Biochemist: The target is purine nucleoside phosphorylase, with this sequence: MTYDIAPHVEAFSTERNAELPYHAVQPNQVHGCKVREVTDALVSREELKGIDALVTNVVGIAISVRTADCIPILLYDPVHWAIAAVHAGWRGTLQRISTKTIEVMHELYGTSACDLKAVIGPGIGPDSYQIGFEVADAFQKAGFPMEQILEDHGEITSESQNSMSGGLHLDLWLTNRLLLEEAGVCKENIHVFGICTYLNNDRFFSARREGVKCGRTINVIKMV

The starting minibinder is: QKYYSPSMTAEEMFELYLKFKNAGDEDALLDFLEQASEDPLSPEVDIFFVKAFYYAEETGTELP

Predicted complex (target, then binder):
């Protein structure tokens, strides 16, 4: 799945069984909120342990994040020629990893949020993303707009637990879009593709559907 | 090292989290958190992470 961000920016998410066309730097993700600059394509995963977002201004370095339901966010600064790849599950979203990534780009490259182009790629959608009360309570206490991002799908039964119907559902696509807007990214520059990995499991890996040992979608951005 | 089992309760996970955190064993802590994060089907994992998040805020510490 290829994203048309800019003529000299290659951005894509791998479909199931697709191979990467080239090496892309990957962090050793822990669903945290730490961001790291990449200046060398040969940086080891050991050096990137505990990192869930990457940034670079080096043309020719591909950066990436791995997902199987979590939200991938790709950022491009056309003014300063900088890119980011962000891994946003519910914990990273709660801790505002996309906002922290923009702050790092500002500190390193002078990035202004209003100039950014953003892509929210394939991830688990609100129709499928059932959460517990404790997660919903954490978002409410952190000041998120629960009336917009949370939906009650009714009673949880043995059947509904197996089908991801019922219970509280969280919209991580909208939540991350709202975080980008709050950081100053212009609405017209945010593209939410709205492809649910749980419902489109023929194309994309879903850990919630397949379990812990499934493959990963690789979400890549590179300036050429 | 395998630290996480799908049968663990949120309380068992939190006790292990505190053990590694108090010992300063960051490699074991990160390995445990990574292993727990890969289980999307356990509600106990989500409960544990919420508990760890509140603990980190209350103590002024970082959740890795």
């Amino acid at each position: 799945m290829t994203y048309d961000i800019a003529p000299h920016v290659e951005a894509f998410s791998t479909e199931r069984n697709a191979e990467l066309p080239y090496h892309a730097v990957q962090p050793n993700q822990v669903h945290g909120c730490k961001v790291r600059e990449v200046t060398d394509a040969l940086v080891s995963r050991e050096e990137l342990k505990g990192i869930d977002a990457l940034v670079t201004n080096v043309v020719g370095i591909a950066i990436s994040v791995r997902t199987a339901d979590c939200i991938p966010i790709l950022l491009y600064d056309p003014v300063h020629w900088a890119i980011a790849a962000v891994h946003a599950g519910w914990r990273g979203t709660l801790q505002r990893i996309s906002t922290k990534t923009i702050e790092v780009m500002h500190e390193l490259y002078g990035t202004s949020a209003c100039d950014l182009k953003a892509v929210i790629g394939p991830g688990i959608g609100p129709d499928s993303y059932q959460i517990g009360f404790e997660v919903a309570d954490a978002f409410q206490k952190a000041g998120f707009p629960m009336e917009q991002i949370l939906e009650d799908h009714g009673e949880i039964t043995s059947e509904s637990q197996n089908s991801m119907s019922g219970g509280l559902h969280l919209d991580l696509w909208l939540t991350n879009r709202l975080l980008l807007e709050e950081a100053g990214v212009c609405k017209e520059n945010i593209h939410v593709f709205g492809i649910c990995t749980y419902l489109n499991n023929d194309r994309f890996f879903s850990a919630r559907r397949e379990g812990v040992k499934c493959g990963r979608t690789i979400n890549v951005i590179k300036m050429v | 090292q395998k630290y996480y089992s799908p049968s663990m309760t949120a309380e068992e996970m939190f006790e292990l989290y505190l053990k590694f955190k108090n010992a300063g064993d960051e490699d074991a802590l990160l390995d445990f958190l990574e292993q727990a994060s890969e289980d999307p089907l356990s509600p106990e994992v989500d409960i544990f992470f919420v508990k760890a998040f509140y603990y980190a805020e209350e103590t002024g510490t970082e959740l890795p």

Structural biologist: Every structure and effect on binding we discuss is predicted by computation, not measured.

Biochemist: What does the binder change P40E do?

Structural biologist: Pro40 sits in a loop against the target's Ala207, Arg208 and Val212. With glutamate, predicted affinity increases, and this candidate becomes the incumbent, the design that further changes build on. Glu40 lies near the like-charged target Asp69, and binder Asp39 loosens from Val212, so the contacts don't explain the gain.

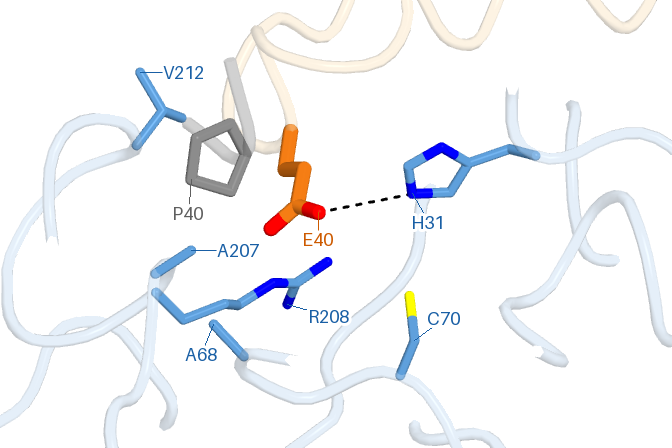
P40E near target Ala207, Arg208 and Val212, with the old side chain gray, the new one orange and target residues blue. The close-ups each come from a single predicted structure, whose polar contacts are dashed; the discussion ignores those that don't recur across predictions.

Biochemist: How about F53I?

Structural biologist: Phe53, in binder helix 3, rests on the target's Trp90, Arg91, Leu94 and Gln95. The candidate is predicted to bind more weakly and is dropped. Ile53 reaches only Leu94 and Gln95, and binder Ser37 switches hydrogen-bond partners. In this pose, the smaller side chain probably covers too little surface.

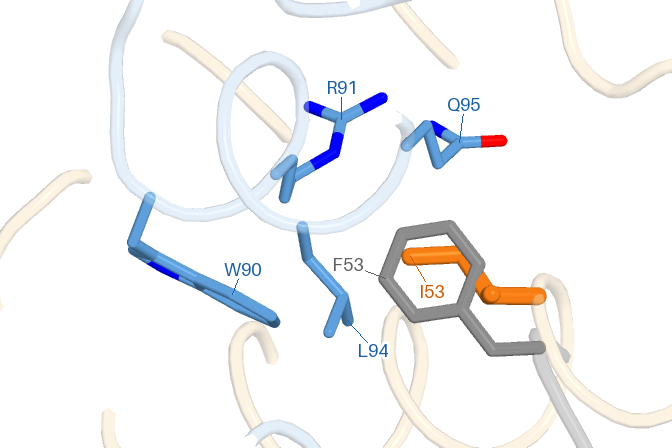
F53I beside target Trp90, Arg91, Leu94 and Gln95.

Biochemist: And D39N, back in the loop?

Structural biologist: Binder Asp39 only grazes target Val212. The change is predicted to destabilize the complex, so aspartate stays. Asn39 grazes the same residue, and binder Leu63 gains contact with target Gln95. Neither accounts for the loss.

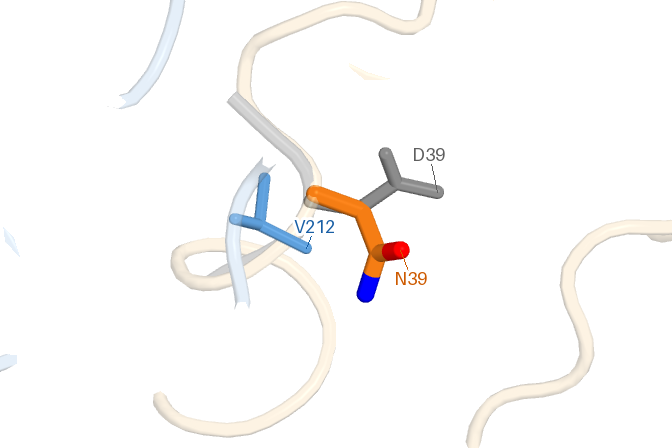
D39N beside target Val212.

Biochemist: What happens with L30N, D46H and Y54E together?

Structural biologist: Leu30, in helix 2, lies against target Lys49 and Gly50. In helix 3, Asp46 hydrogen-bonds to target Trp90 and touches Val135, while Tyr54 covers target Ala138 and Lys141. Predicted affinity decreases sharply, and the incumbent stands. No reliable pose emerges. Losing nonpolar surface on both helices may contribute, but no single change can be blamed.

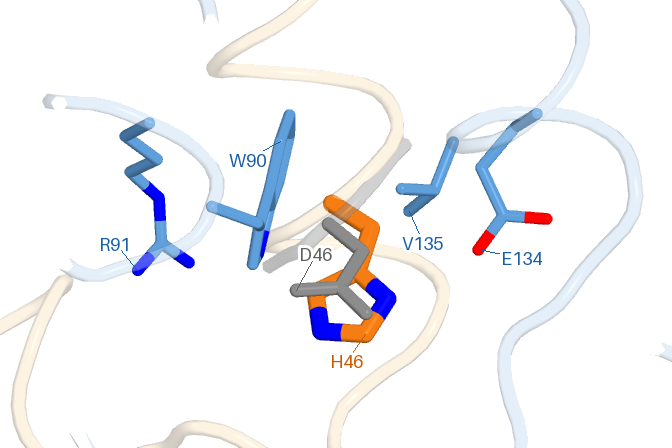
D46H with target Trp90, Arg91, Glu134 and Val135.

Biochemist: What about E26Q, D39P and P64N?

Structural biologist: Glu26, in helix 2, has no lasting contact. Asp39 skims target Val212, and the terminal Pro64 skims target Val30 and Gly32 through Lys34. This candidate is predicted to bind more tightly and becomes the incumbent. Asn64 lies against Lys34, hydrogen-bonds to it through its own backbone, and also bonds to the backbone of target Gly50. Gln26 and Pro39 hardly touch the target. Elsewhere, binder Glu38 and Glu40 settle onto target Val212 and Arg208, while binder Asp46 loses its hydrogen bond to target Trp90. Anchoring the tail plausibly helps, though the changes aren't separated here.

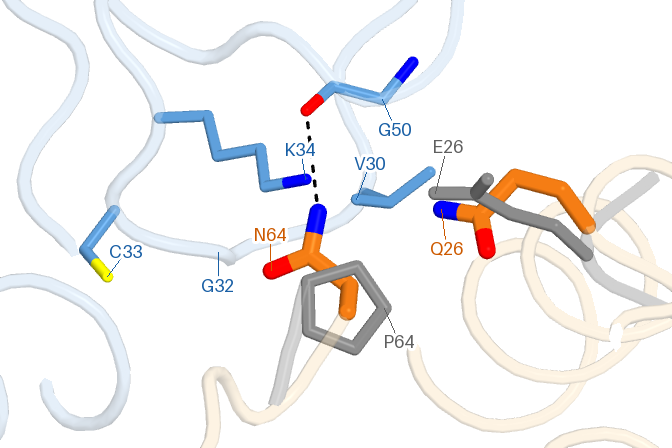
P64N and E26Q with target Val30, Lys34 and Gly50.

Biochemist: Then what does N64G do?

Structural biologist: It replaces the asparagine bonded to target Lys34 and Gly50, and is predicted to destabilize the complex greatly. Asn64 stays. Glycine loses those bonds and merely brushes Lys34. With no side chain and a more flexible backbone, it probably cannot hold the tail in place.

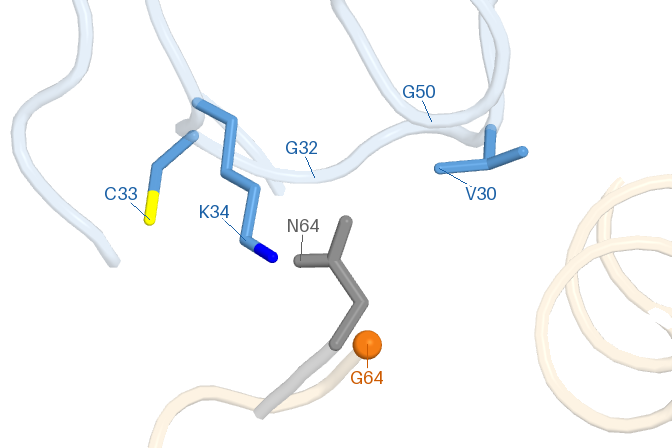
N64G near target Gly32, Lys34 and Gly50.

Biochemist: How do D31Y, L63H and N64W fare?

Structural biologist: Asp31, in helix 2, forms a salt bridge with target Lys49. In the tail, Leu63 grazes target Gln95 and Asn64 holds target Lys34 and Gly50. Predicted affinity decreases, so none is kept. Tyr31 finds no steady partner, His63 hydrogen-bonds to Gln95, and Trp64 moves onto target His31, Gly32 and Gln95, bonding to the backbone of Val30. These contacts apparently don't repay the lost salt bridge and original tail attachment.

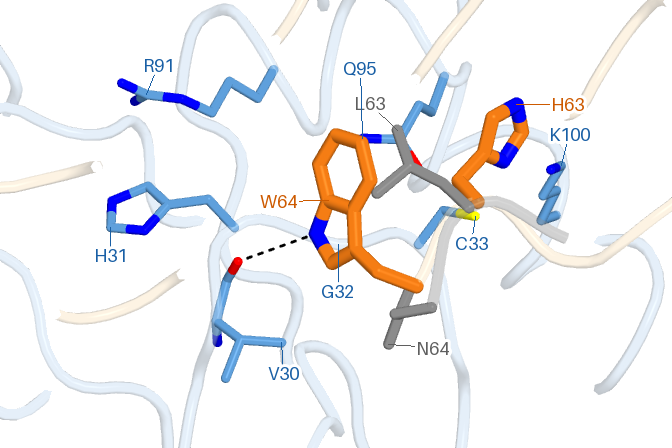
N64W and L63H with target Val30, His31, Gly32 and Gln95.

Biochemist: And E38D, L41I and F49I?

Structural biologist: Glu38 ends helix 2 against target Val212. The loop's Leu41 touches target Gln130, Ile131, Met164 and Arg208, and Phe49 in helix 3 meets target Trp90 and Arg91. The candidate is predicted to bind more weakly and is set aside. Asp38 loses contact, Ile41 retains only Gln130, and Ile49 keeps its partners. Binder Glu40 also loses a salt bridge to Arg208. Reduced reach may be the problem, though the changes can't be judged individually.

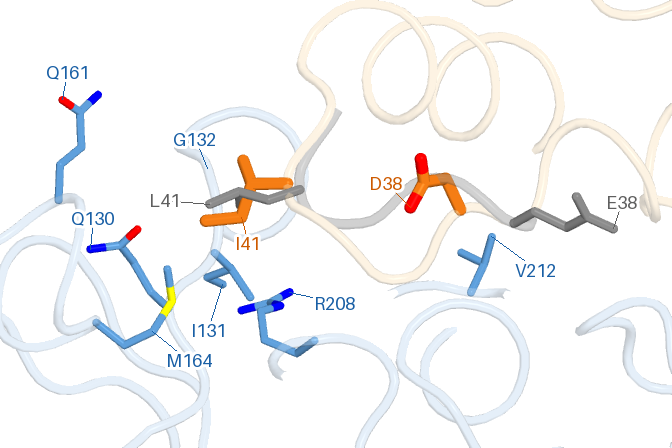
L41I and E38D with target Gln130, Ile131, Arg208 and Val212.

Biochemist: What comes of L33A?

Structural biologist: Leu33, in helix 2, lightly touches target Val30. Predicted affinity decreases, and leucine remains. Ala33 actually sits against Val30, but the binder's tail loses packing against target Lys34 and its bond to Gly50. Leucine may help position the tail indirectly.

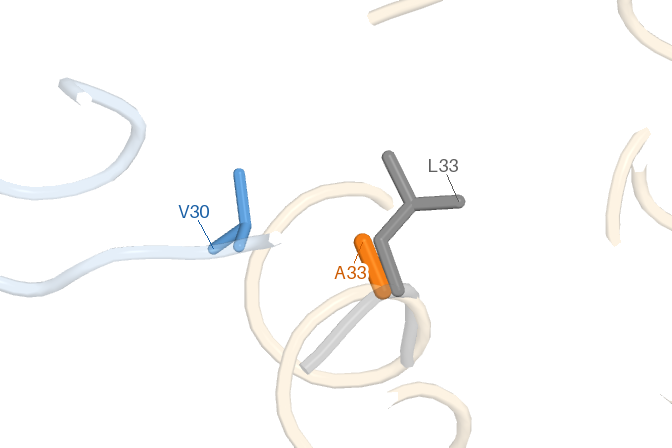
L33A beside target Val30.

Biochemist: What about F49N?

Structural biologist: Binder Phe49 lies against target Trp90 and Arg91. This candidate is predicted to bind far more weakly and is discarded. It can't be placed reliably on the target. A small polar amide is probably a poor substitute for a hydrophobic ring against tryptophan and the long arginine side chain.

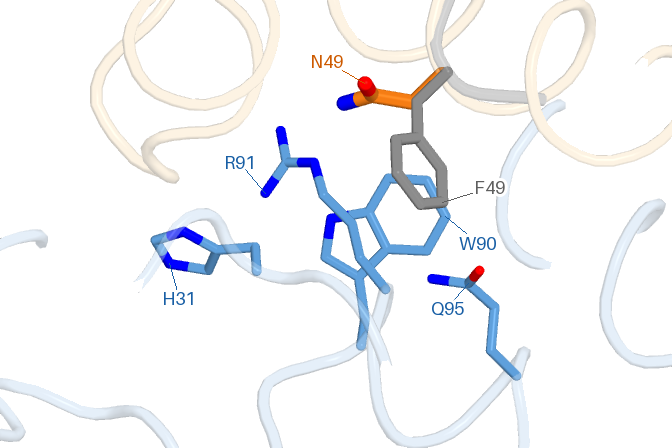
F49N laid onto the earlier design's pose, near target Trp90 and Arg91.

Biochemist: And F53Y?

Structural biologist: Binder Phe53 now contacts just Leu94 and Gln95 of the target. Predicted affinity is about the same, so the incumbent stays. Tyr53 keeps those partners, suggesting that its hydroxyl adds little.

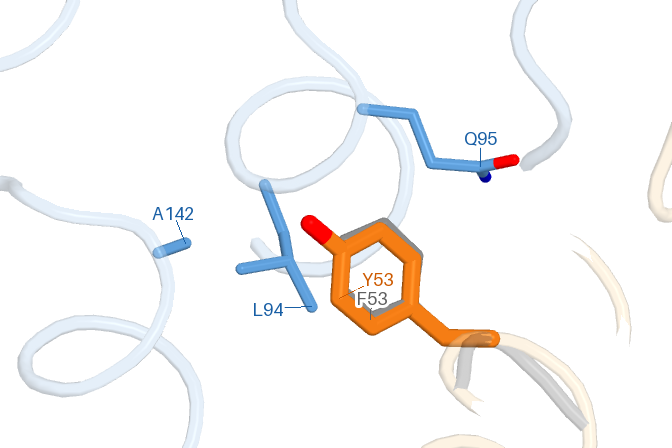
F53Y with target Leu94, Gln95 and Ala142.

Biochemist: What does D46P do?

Structural biologist: Binder Asp46 touches target Trp90, Val135 and the like-charged Glu134, and forms a salt bridge with Arg91. Proline is predicted to destabilize the complex severely and isn't kept. Pro46 makes only glancing contacts, the pose shifts, and binder Asn64 loses its backbone bond to target Lys34. Proline lacks the amide hydrogen that helices use, so local distortion may compound the lost contacts.

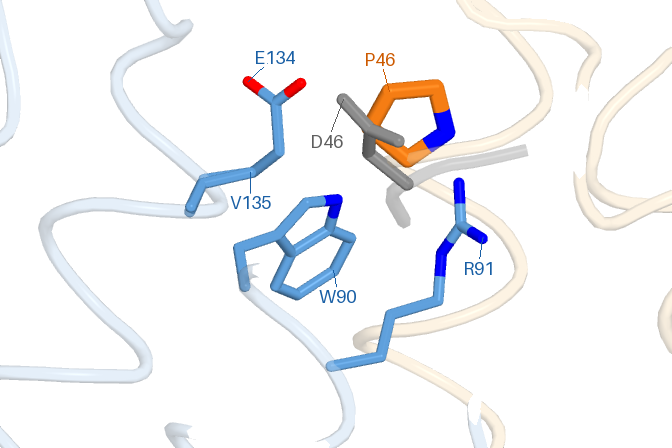
D46P among target Trp90, Arg91, Glu134 and Val135.

Biochemist: How about P43A, I47V and F53Y together?

Structural biologist: All are in helix 3. Pro43 grazes target Glu134, Ile47 rests on it, and Phe53 meets target Leu94 and Gln95. Predicted binding is essentially unchanged, and the incumbent remains. Ala43 has no steady contact, while Val47 and Tyr53 keep their partners. Binder Glu40 trades target Arg208 for Val212. The changes may be mild, or may offset one another.

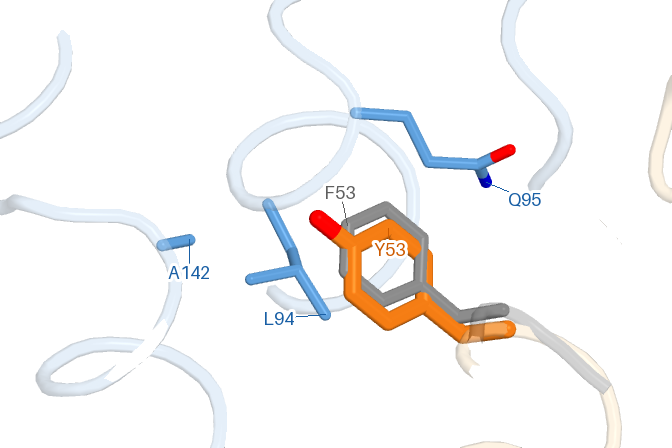
F53Y near target Leu94, Gln95 and Ala142.

Biochemist: What happens with L30E?

Structural biologist: Binder Leu30 leans on target Lys49 and Gly50. Predicted affinity decreases, so leucine stays. Glu30 touches the same residues without forming a salt bridge to the lysine, and the binder's salt bridges to target Arg91 and Arg208 disappear. Partly burying an unpaired charge may be costly here.

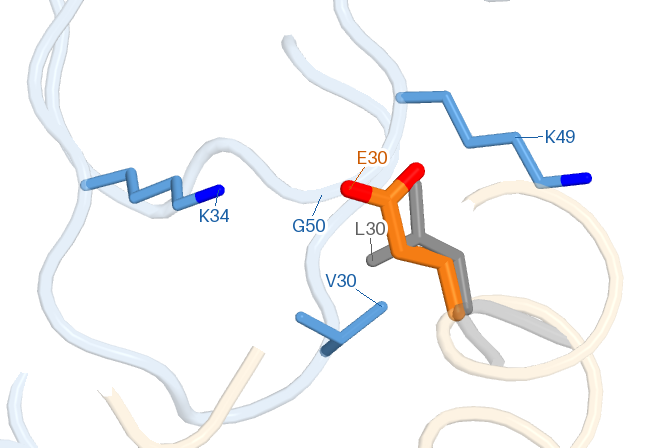
L30E with target Val30, Lys49 and Gly50.

Biochemist: And E34Y, D46H and N64Q?

Structural biologist: Glu34, in helix 2, skims target Asn28, Gln29 and Val30. Asp46 sits by target Trp90 and Arg91, and Asn64 holds target Lys34 and Gly50. The candidate is predicted to bind much more weakly and is dropped. There is no dependable pose to inspect. D46H also appeared in the earlier combination that lost its pose, which makes it a suspect, but it isn't isolated.

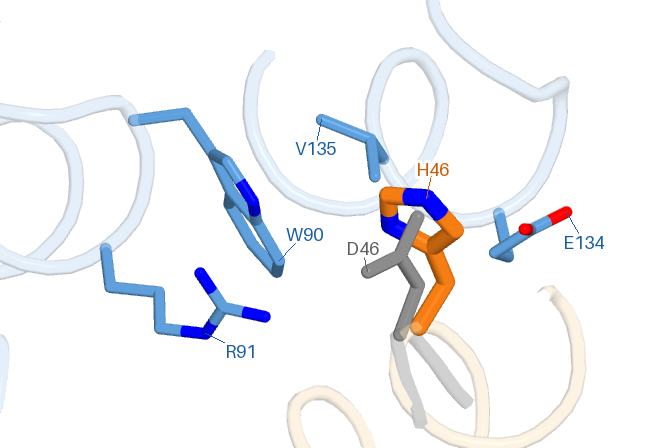
D46H laid onto the earlier design's pose, near target Trp90, Arg91, Glu134 and Val135.

Biochemist: What about E38A?

Structural biologist: Binder Glu38 rests against target Val212. Predicted affinity holds roughly steady, and the incumbent is retained. Ala38 scarcely reaches the valine, so that contact seems to contribute little.

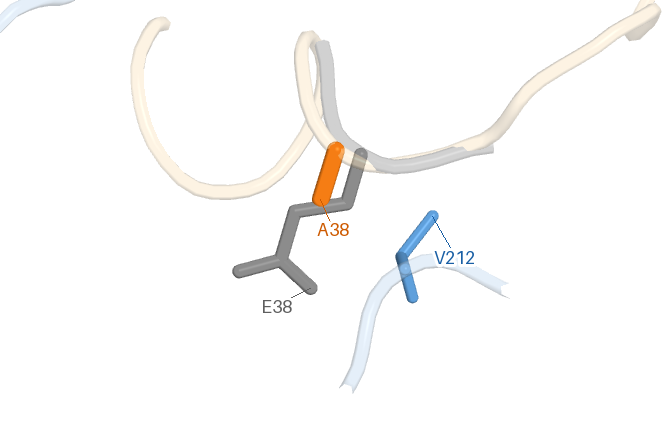
E38A beside target Val212.

Biochemist: What does F53I do on this incumbent?

Structural biologist: Here binder Phe53 touches target Leu94 and Gln95. The change is predicted to stabilize the complex, giving a new incumbent. Ile53 adds target Arg91, and binder Tyr54 settles against target Ala138 and bonds to its backbone, although binder Asp46 loses its salt bridge. Earlier, this same change gave up contact with target Trp90 and Arg91. Phenylalanine no longer has those contacts to lose, which may explain the reversal.

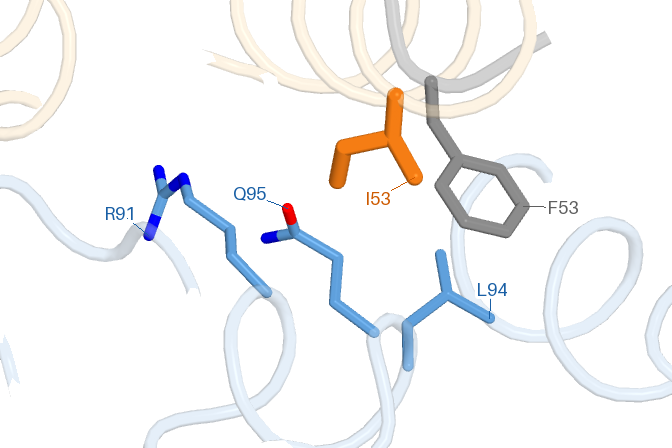
F53I with target Arg91, Leu94 and Gln95.

Biochemist: And N64D?

Structural biologist: Binder Asn64 hydrogen-bonds to target Lys34 and the backbone of Gly50. With aspartate, predicted affinity decreases, so asparagine stays. Asp64 gains a salt bridge to Lys34 but loses those hydrogen bonds. An amide can donate a hydrogen bond to a backbone carbonyl, whereas a carboxylate cannot, and that probably matters more here than pairing charges.

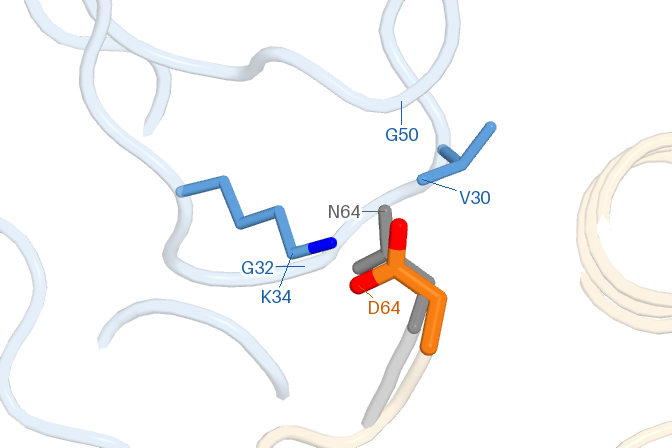
N64D near target Lys34 and Gly50.

Biochemist: Which design is best overall?

Structural biologist: The one carrying E26Q, D39P, P40E, F53I and P64N. It is predicted to bind far more tightly than the start, with a confidently modelled interface. Its sequence is: QKYYSPSMTAEEMFELYLKFKNAGDQDALLDFLEQASEPELSPEVDIFFVKAIYYAEETGTELN

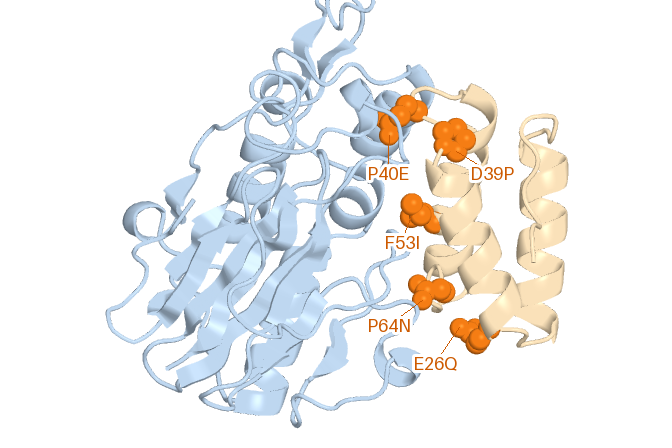
The whole final complex, with the target pale blue, the binder pale orange and side chains that differ from the start as orange spheres.

Biochemist: So what does this target want from a binder?

Structural biologist: The predictions favor a largely hydrophobic face on helix 3, with Phe49, Val50, Ile53 and Tyr54 covering the target's Trp90, Arg91, Leu94, Gln95 and Ala138. Position 49 appears to need a substantial nonpolar side chain, while the choice between a ring and isoleucine at 53 depends on the surrounding design. Aspartate is favored at 46, against target Trp90 and Val135.

Around that face, they favor leucines at binder positions 30 and 33, and an asparagine at 64 that ties the tail to target Lys34 and Gly50. In the loop, Glu40 ends up paired with target Arg208, and Leu41 reaches target Gln130 and Ile131. Binder position 38 tolerates alanine.

They disfavor proline at 46, and possibly histidine, along with a small polar residue at 49, glutamate at 30, and glycine or aspartate at 64. A nearby target lysine is not reason enough to add an acid: at both 30 and 64, the neutral residue is predicted to bind more tightly.